The target is an HTH gntR-type domain-containing protein from bacteria.

Target sequence: MIQLNYRDARPIYEQVRDGLRHLVVTGALQAGDKLPSVRALASSLAINPNTIQRAYESLEQEGYLYTVAGKGSFAAPQADVNAARRDRLLREFDASAAELLFLGMTAGELAGRLEAAARQTVREERSYD

Starting minibinder sequence: MSEKERQILVILLLFIKASPPGKEEKAFEYLEDEERREFAKEYYKKYGVEEILKKGKEIFKSL

Here is the predicted structure of the unmutated complex.
Amino acid sequence: MIQLNYRDARPIYEQVRDGLRHLVVTGALQAGDKLPSVRALASSLAINPNTIQRAYESLEQEGYLYTVAGKGSFAAPQADVNAARRDRLLREFDASAAELLFLGMTAGELAGRLEAAARQTVREERSYD
Amino acid sequence: MSEKERQILVILLLFIKASPPGKEEKAFEYLEDEERREFAKEYYKKYGVEEILKKGKEIFKSL
């Protein structure tokens, strides 16, 4: 049975969701691999099936899984997984940028930070000469 | 391998990467009782993290 990890304050369904996402992102579950049924995985982990169902639904909405009626849930193609990761990061970037603007940063200051980050990346690549 | 032992390896599969690098034993905290944690510790000591992931993945896919 899974118990709440003291160092992991997230709800159990988020912990399960994030673990499954990691399997897909790292390729431990390859594109087209069939995931266990909600009931089978819930039984294996000794947790409420609704927790697994919620995790699967969230991952499908995020683009990491797809469902085929009558056949189950499957890991999404790698290109779709990569696109989902990019879209998620861009949404998080936009949200963070909006909050910084609200807190008083200017768009010019944000652009400067991005330019500085880009120069750091280029400088690191040149150090491989 | 018993069904309990298979369950342990699936739990470890899902949560071992939630731990910092080099601290994979933190995943044992997801196991409810000491008997399960002792199996995980013995398995980890004997076979290492890569074998846990390999076997856990085999079991996960067979569900």

All structures and effects described here come from computational prediction, not from measurement.

The first design combines Q7R and L14D, and predicted affinity decreases sharply. In the starting binder's first helix, Gln7 hydrogen-bonds to the backbone of target Ser44, and Leu14 rests against target Leu20, Leu23 and Leu45. The edited binder cannot be placed reliably on the target. A carboxylate among three leucines is a plausible cause, although the two edits are not separated.

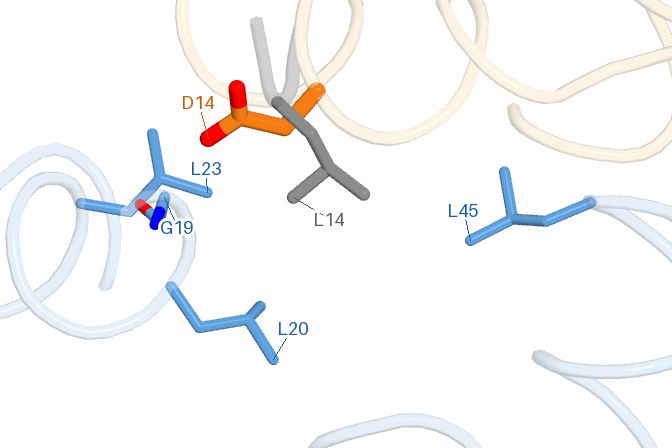
L14D is shown with target Gly19, Leu20, Leu23 and Leu45, with the old side chain in gray, the new one in orange and target residues in blue. Only one of the repeated predictions is pictured each time, with dashes for its possible hydrogen bonds; a bond that most other predictions lack is treated as absent in the text.

I11F, also in the first helix, is predicted to be harmful. Phenylalanine meets the same target residues as isoleucine, Ile2 and Leu45, so the contacts do not explain the loss. The larger, flat ring may fit them less well. The starting binder remains the running best.

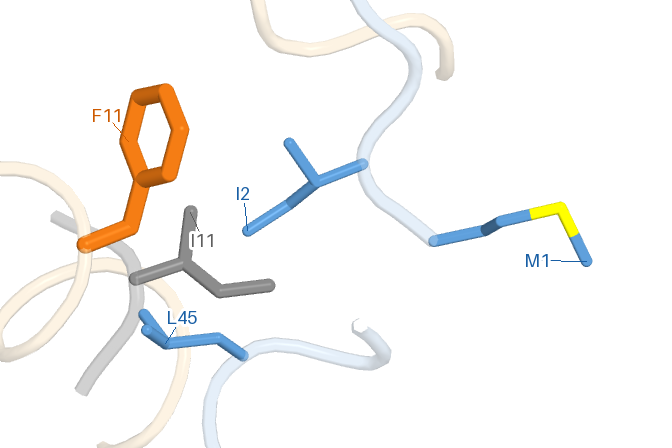
I11F is shown with target Met1, Ile2 and Leu45.

The loop edit E32K is predicted to be harmless, with no clear gain, and is not kept. Binder Glu32 lies against target Met1, whereas the lysine lies against Gln3. Neither forms a salt bridge, which may be why reversing the charge matters little.

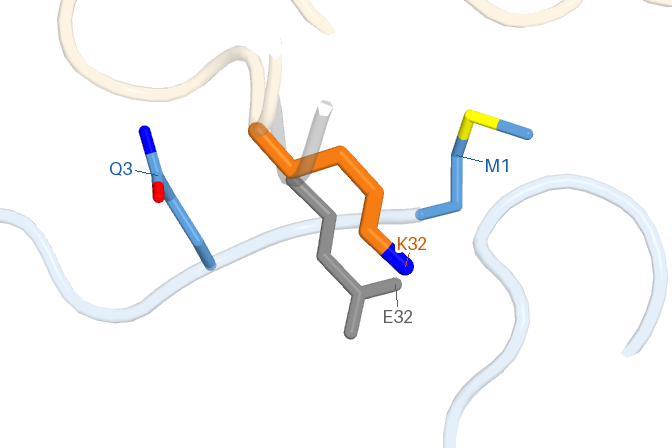
E32K is shown with target Met1 and Gln3.

With K61L, in the binder's fourth helix, predicted affinity increases. Lys61 forms a salt bridge with target Asp33. The leucine instead packs against that aspartate, and binder Lys57 takes over the salt bridge. The design thus appears to add nonpolar packing without giving up the charge pair. It becomes the running best.

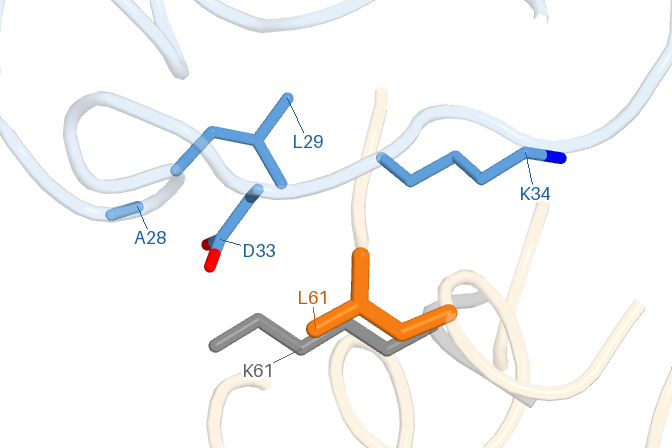
K61L is shown with target Ala28, Leu29, Asp33 and Lys34.

Y30N, in the second helix, is expected to hurt. Binder Tyr30 hydrogen-bonds to target Asp8, while asparagine makes no lasting contact, probably because it is too short. Elsewhere, binder Lys17 gains target Leu23, Leu61 moves from target Asp33 to Leu29, and the Lys57 salt bridge disappears. Tyr30 is retained.

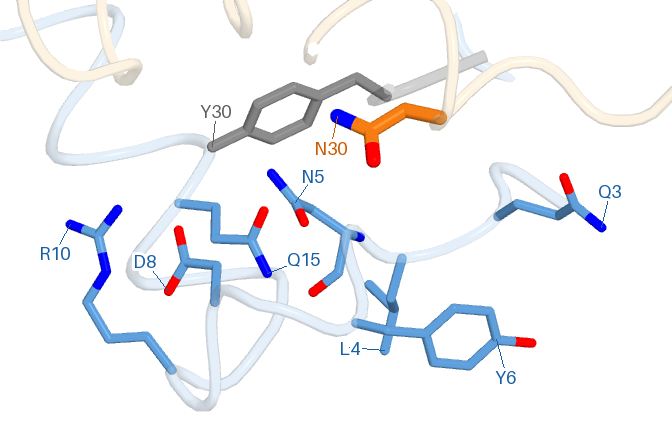
Y30N is shown with target residues including Gln3, Asn5, Asp8 and Gln15.

The pairing of V10S with K57F is predicted to be very harmful. Binder Val10 only grazes target Leu41, Ser44 and Leu45. Binder Lys57 does more, packing against target Ala28, hydrogen-bonding to its backbone and pairing with Asp33. No dependable binding arrangement emerges after the edits. Phenylalanine cannot make either of lysine's polar interactions, and serine removes nonpolar surface, so both edits could contribute. Neither is kept.

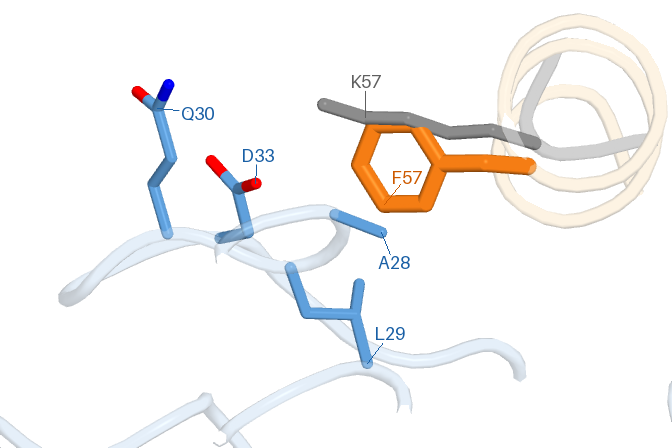
K57F is shown with target Ala28, Leu29, Gln30 and Asp33.

K17Y and K26L together are expected to help. In the first helix, binder Lys17 touches only target His22. The tyrosine lies across Asp18, Gly19 and His22 and hydrogen-bonds to Arg10 and the backbone of Gln15. In the second helix, binder Lys26 has no consistent partner, and the leucine brushes target Asn5 and Arg7. Binder Leu61 also gains target Leu29. The ring's broader coverage and the removal of a positive charge near Arg7 are both plausible benefits, but neither is isolated. Both edits join K61L in the running best.

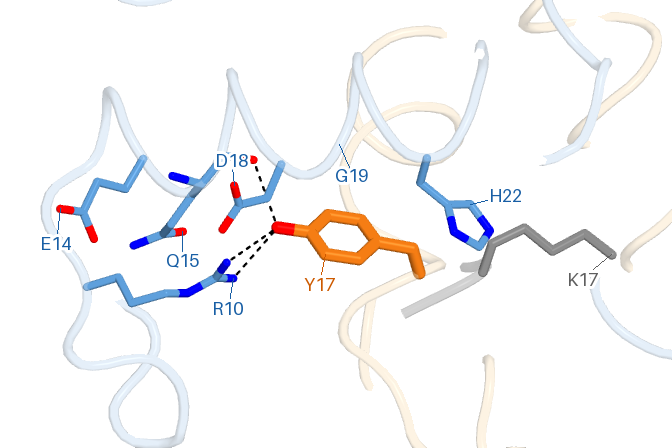
K17Y is shown with target residues including Arg10, Gln15, Asp18, Gly19 and His22.

Predicted affinity decreases when F15L is combined with Y17A. Binder Phe15, in the first helix, packs against target Ile2 and Gln15, whereas leucine only skims Gln15. Binder Ala17 touches target Gly19, His22 and Leu23 but lacks the tyrosine's hydrogen bonds. Binder Ala18 and Tyr30 pick up some packing, but Tyr30 loses target Asn5 and Asp8, and binder Glu29 loses its salt bridge to target Arg7. The smaller side chains probably cover the target less well, and both rings are retained.

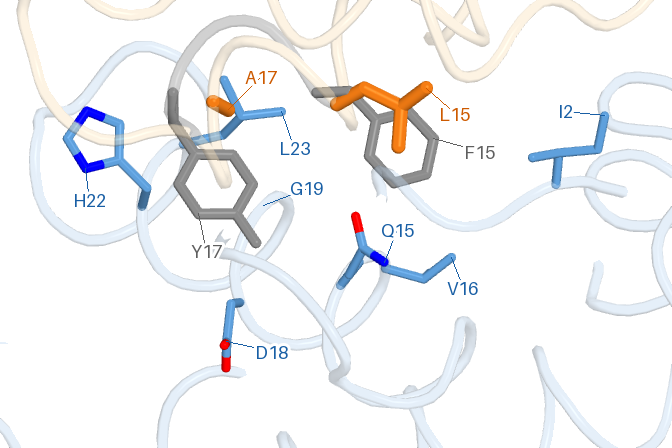
F15L and Y17A are shown with target residues including Ile2, Gln15, Gly19, His22 and Leu23.

A design carrying F15T and L31Y is predicted to be harmful. Binder Thr15 keeps none of the phenylalanine's packing, and Tyr31 loses the backbone hydrogen bond that loop residue Leu31 makes with target Gln3. Binder Tyr17 also leaves target Arg10, Gln15 and Asp18 for Leu23 and a backbone hydrogen bond with His22. Either edit could account for the result, and the running best is unchanged.

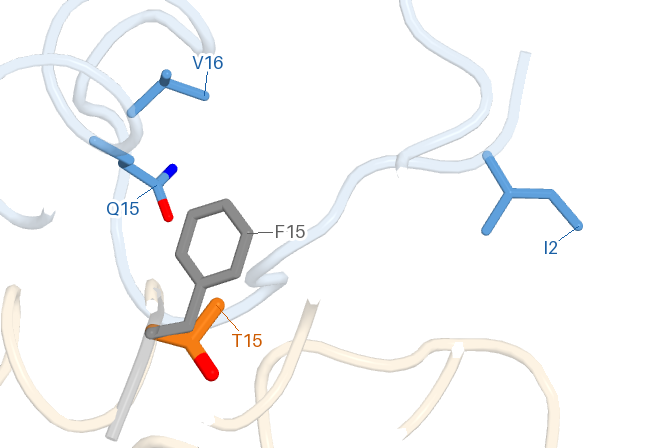
F15T is shown with target Ile2, Gln15 and Val16.

L31T on its own is expected to hurt and is not kept. The binder's backbone hydrogen bond to target Gln3 is lost, the binder shifts on the target, and its Tyr17 again moves toward target Leu23. Threonine has the same backbone groups as leucine, so the effect is probably indirect, with the leucine side chain helping to hold the loop in position.

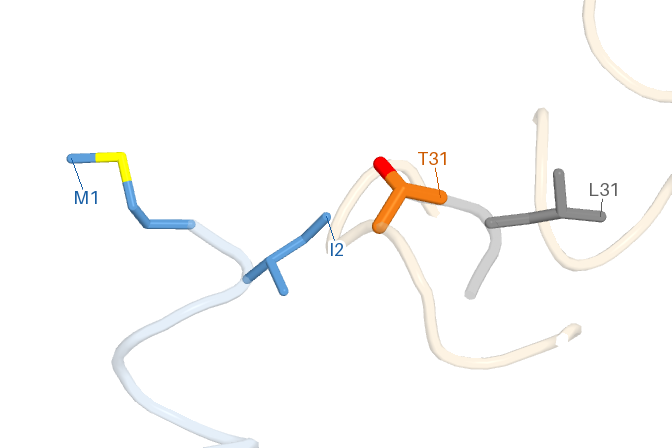
L31T is shown with target Met1 and Ile2.

L14F with Y17R brings a large decrease in predicted affinity. Binder Phe14 keeps the leucine's contacts with target Leu20 and Leu45 and adds Val16, Gly19 and Leu41. However, binder Arg17 retains only target His22, and binder Ile11 loses target Leu45. The new ring may crowd the site, and arginine may be a poor substitute for tyrosine, but their shares cannot be separated. Both edits are discarded.

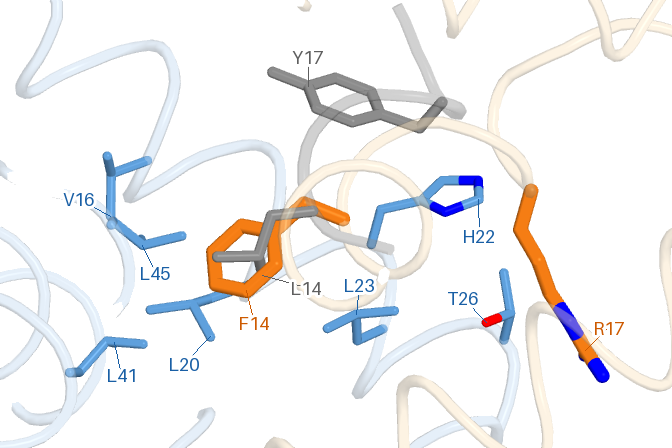
L14F and Y17R are shown with target residues including Val16, Leu20, His22, Leu41 and Leu45.

F15I is predicted to be harmful. Isoleucine loses target Ile2 and makes only faint contact with Gln15. Binder Ala18 gains target Gln15, and binder Tyr17 again trades its Arg10, Gln15 and Asp18 contacts for ones toward Leu23. This single edit suggests that nonpolar character alone is insufficient and that position 15 needs the reach of a ring, consistent with the leucine and threonine designs. Phe15 stays.

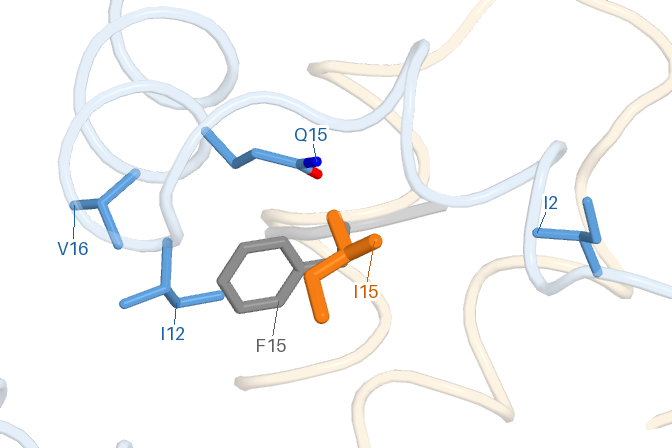
F15I is shown with target Ile2, Ile12, Gln15 and Val16.

With Q7E, predicted affinity decreases. In the running best, binder Gln7 rests against target Ser44, and glutamate does the same, so the contacts offer no explanation. One possibility is that a negative charge is unfavorable near the backbone carbonyls at the end of this target helix. Gln7 is retained.

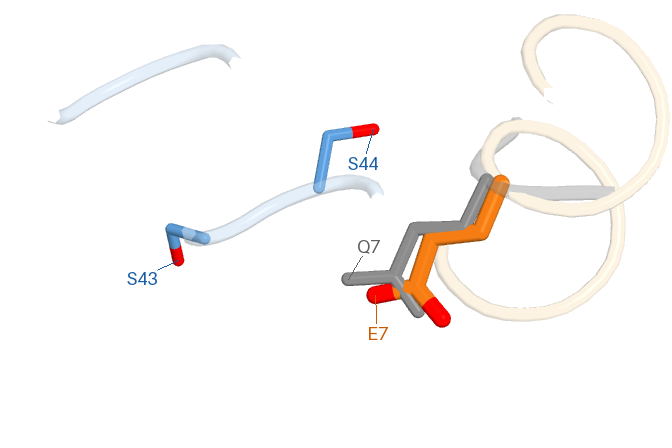
Q7E is shown with target Ser43 and Ser44.

V10T is expected to hurt. Threonine, like valine, makes only light contact with target Leu41, Ser44 and Leu45. Binder Glu32 gains target Gln3, but binder Ile11 loses Leu45, and Tyr17 loses its hydrogen bonds to target Arg10 and Gln15. Because the edit swaps a methyl for a hydroxyl with little change in shape, polarity is the likely problem, as it may be with serine. Val10 stays.

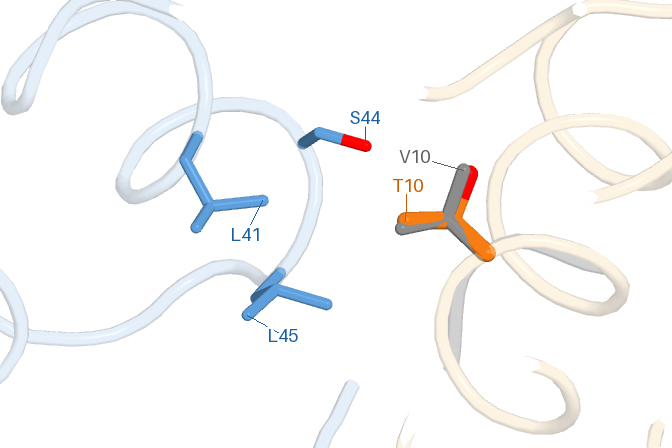
V10T is shown with target Leu41, Ser44 and Leu45.

L14V is predicted to be helpful. Valine keeps target Leu45 and gives up Leu20, while binder Phe15 gains target Ile12. Binder Tyr17 leaves target Arg10, Gln15 and Asp18 for Leu23 and a backbone hydrogen bond with His22. That shift also occurs in less favorable designs, so it does not explain the gain by itself. A smaller nonpolar side chain may let the first helix settle better, a reading compatible with the aspartate and phenylalanine designs. L14V is added to the running best.

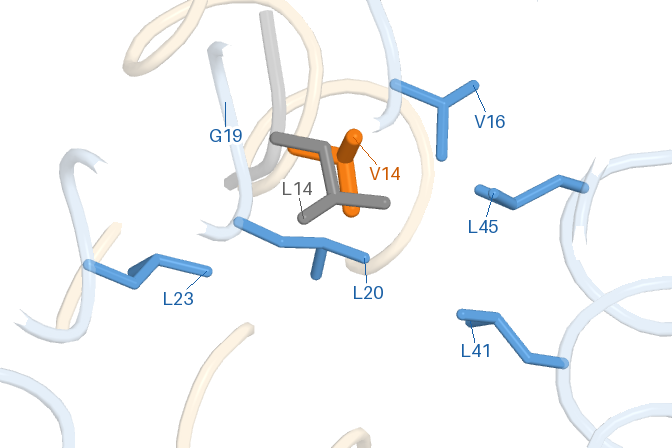
L14V is shown with target residues including Val16, Leu20, Leu23 and Leu45.

Together, Y17K and F60V are expected to hurt severely. Binder Tyr17 now covers target Gly19, His22, Leu23 and Thr26, while Phe60, in the fourth helix, sits among target Leu20, Leu29, Leu35, Pro36 and Leu41. Without these rings, the prediction gives no reliable placement for the binder. Valine is probably too small for that hydrophobic cluster, though the lysine may share responsibility. Neither edit is kept.

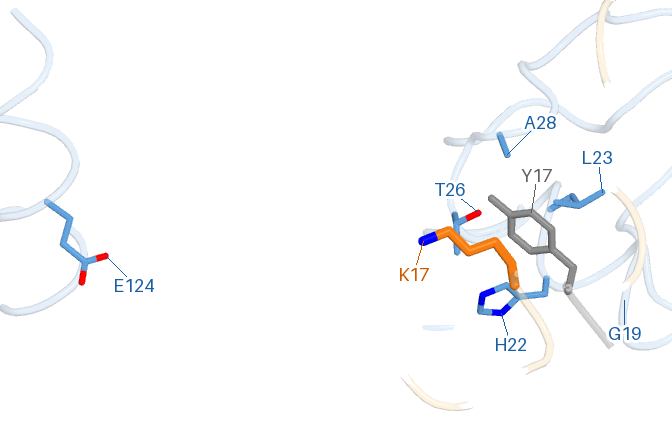
Y17K is shown with target residues including Gly19, His22, Leu23 and Thr26.

The best design overall carries L14V, K17Y, K26L and K61L. Its modelled interface is confident, and its predicted affinity is much higher than that of the starting binder.

Final sequence: MSEKERQILVILLVFIYASPPGKEELAFEYLEDEERREFAKEYYKKYGVEEILKKGKEIFLSL

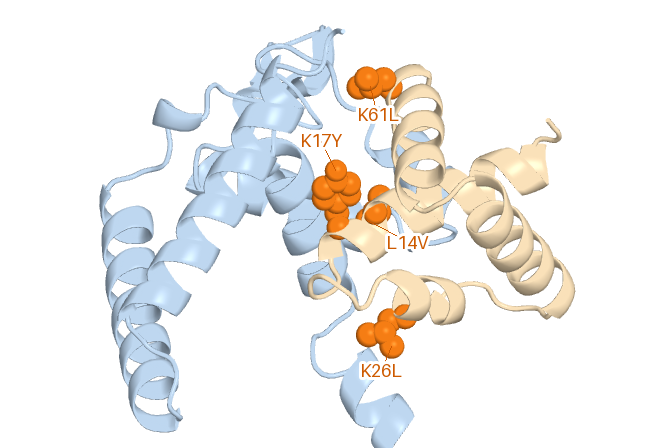
The final complex is shown with the target in pale blue, the binder in pale orange and the side chains that differ from the start as orange spheres.

For this target, the predictions favor a largely nonpolar first helix with side chains of matched size. Binder Ile11 and a compact Val14 meet target Leu45, Leu13 meets Leu23, and position 10 does better as valine than as threonine. Phe15 reaches target Ile12, Gln15, Val16 and Ile47, while Tyr17 covers Gly19, His22, Leu23 and Thr26. From the fourth helix, Phe60 occupies the hydrophobic cluster around target Leu20 and Leu35, flanked by Leu61 on Leu29 and Asp33 and by Lys57, which hydrogen-bonds to the backbone of Ala28. The second helix places Leu26 against target Tyr6, Glu29 in a salt bridge with Arg7, and Tyr30 in a hydrogen bond with Gln15. The preferences at binder positions 17, 26, 57 and 60 rest only on paired edits.

The predictions disfavor a negative charge at binder position 7, a hydroxyl at 10, a bulky ring at 11, smaller side chains at 15 or 30, and replacement of Leu31. Paired edits also caution against charge or bulk at 14 and against removing Tyr17, Lys57 or Phe60, whereas position 32 appears to accept either charge.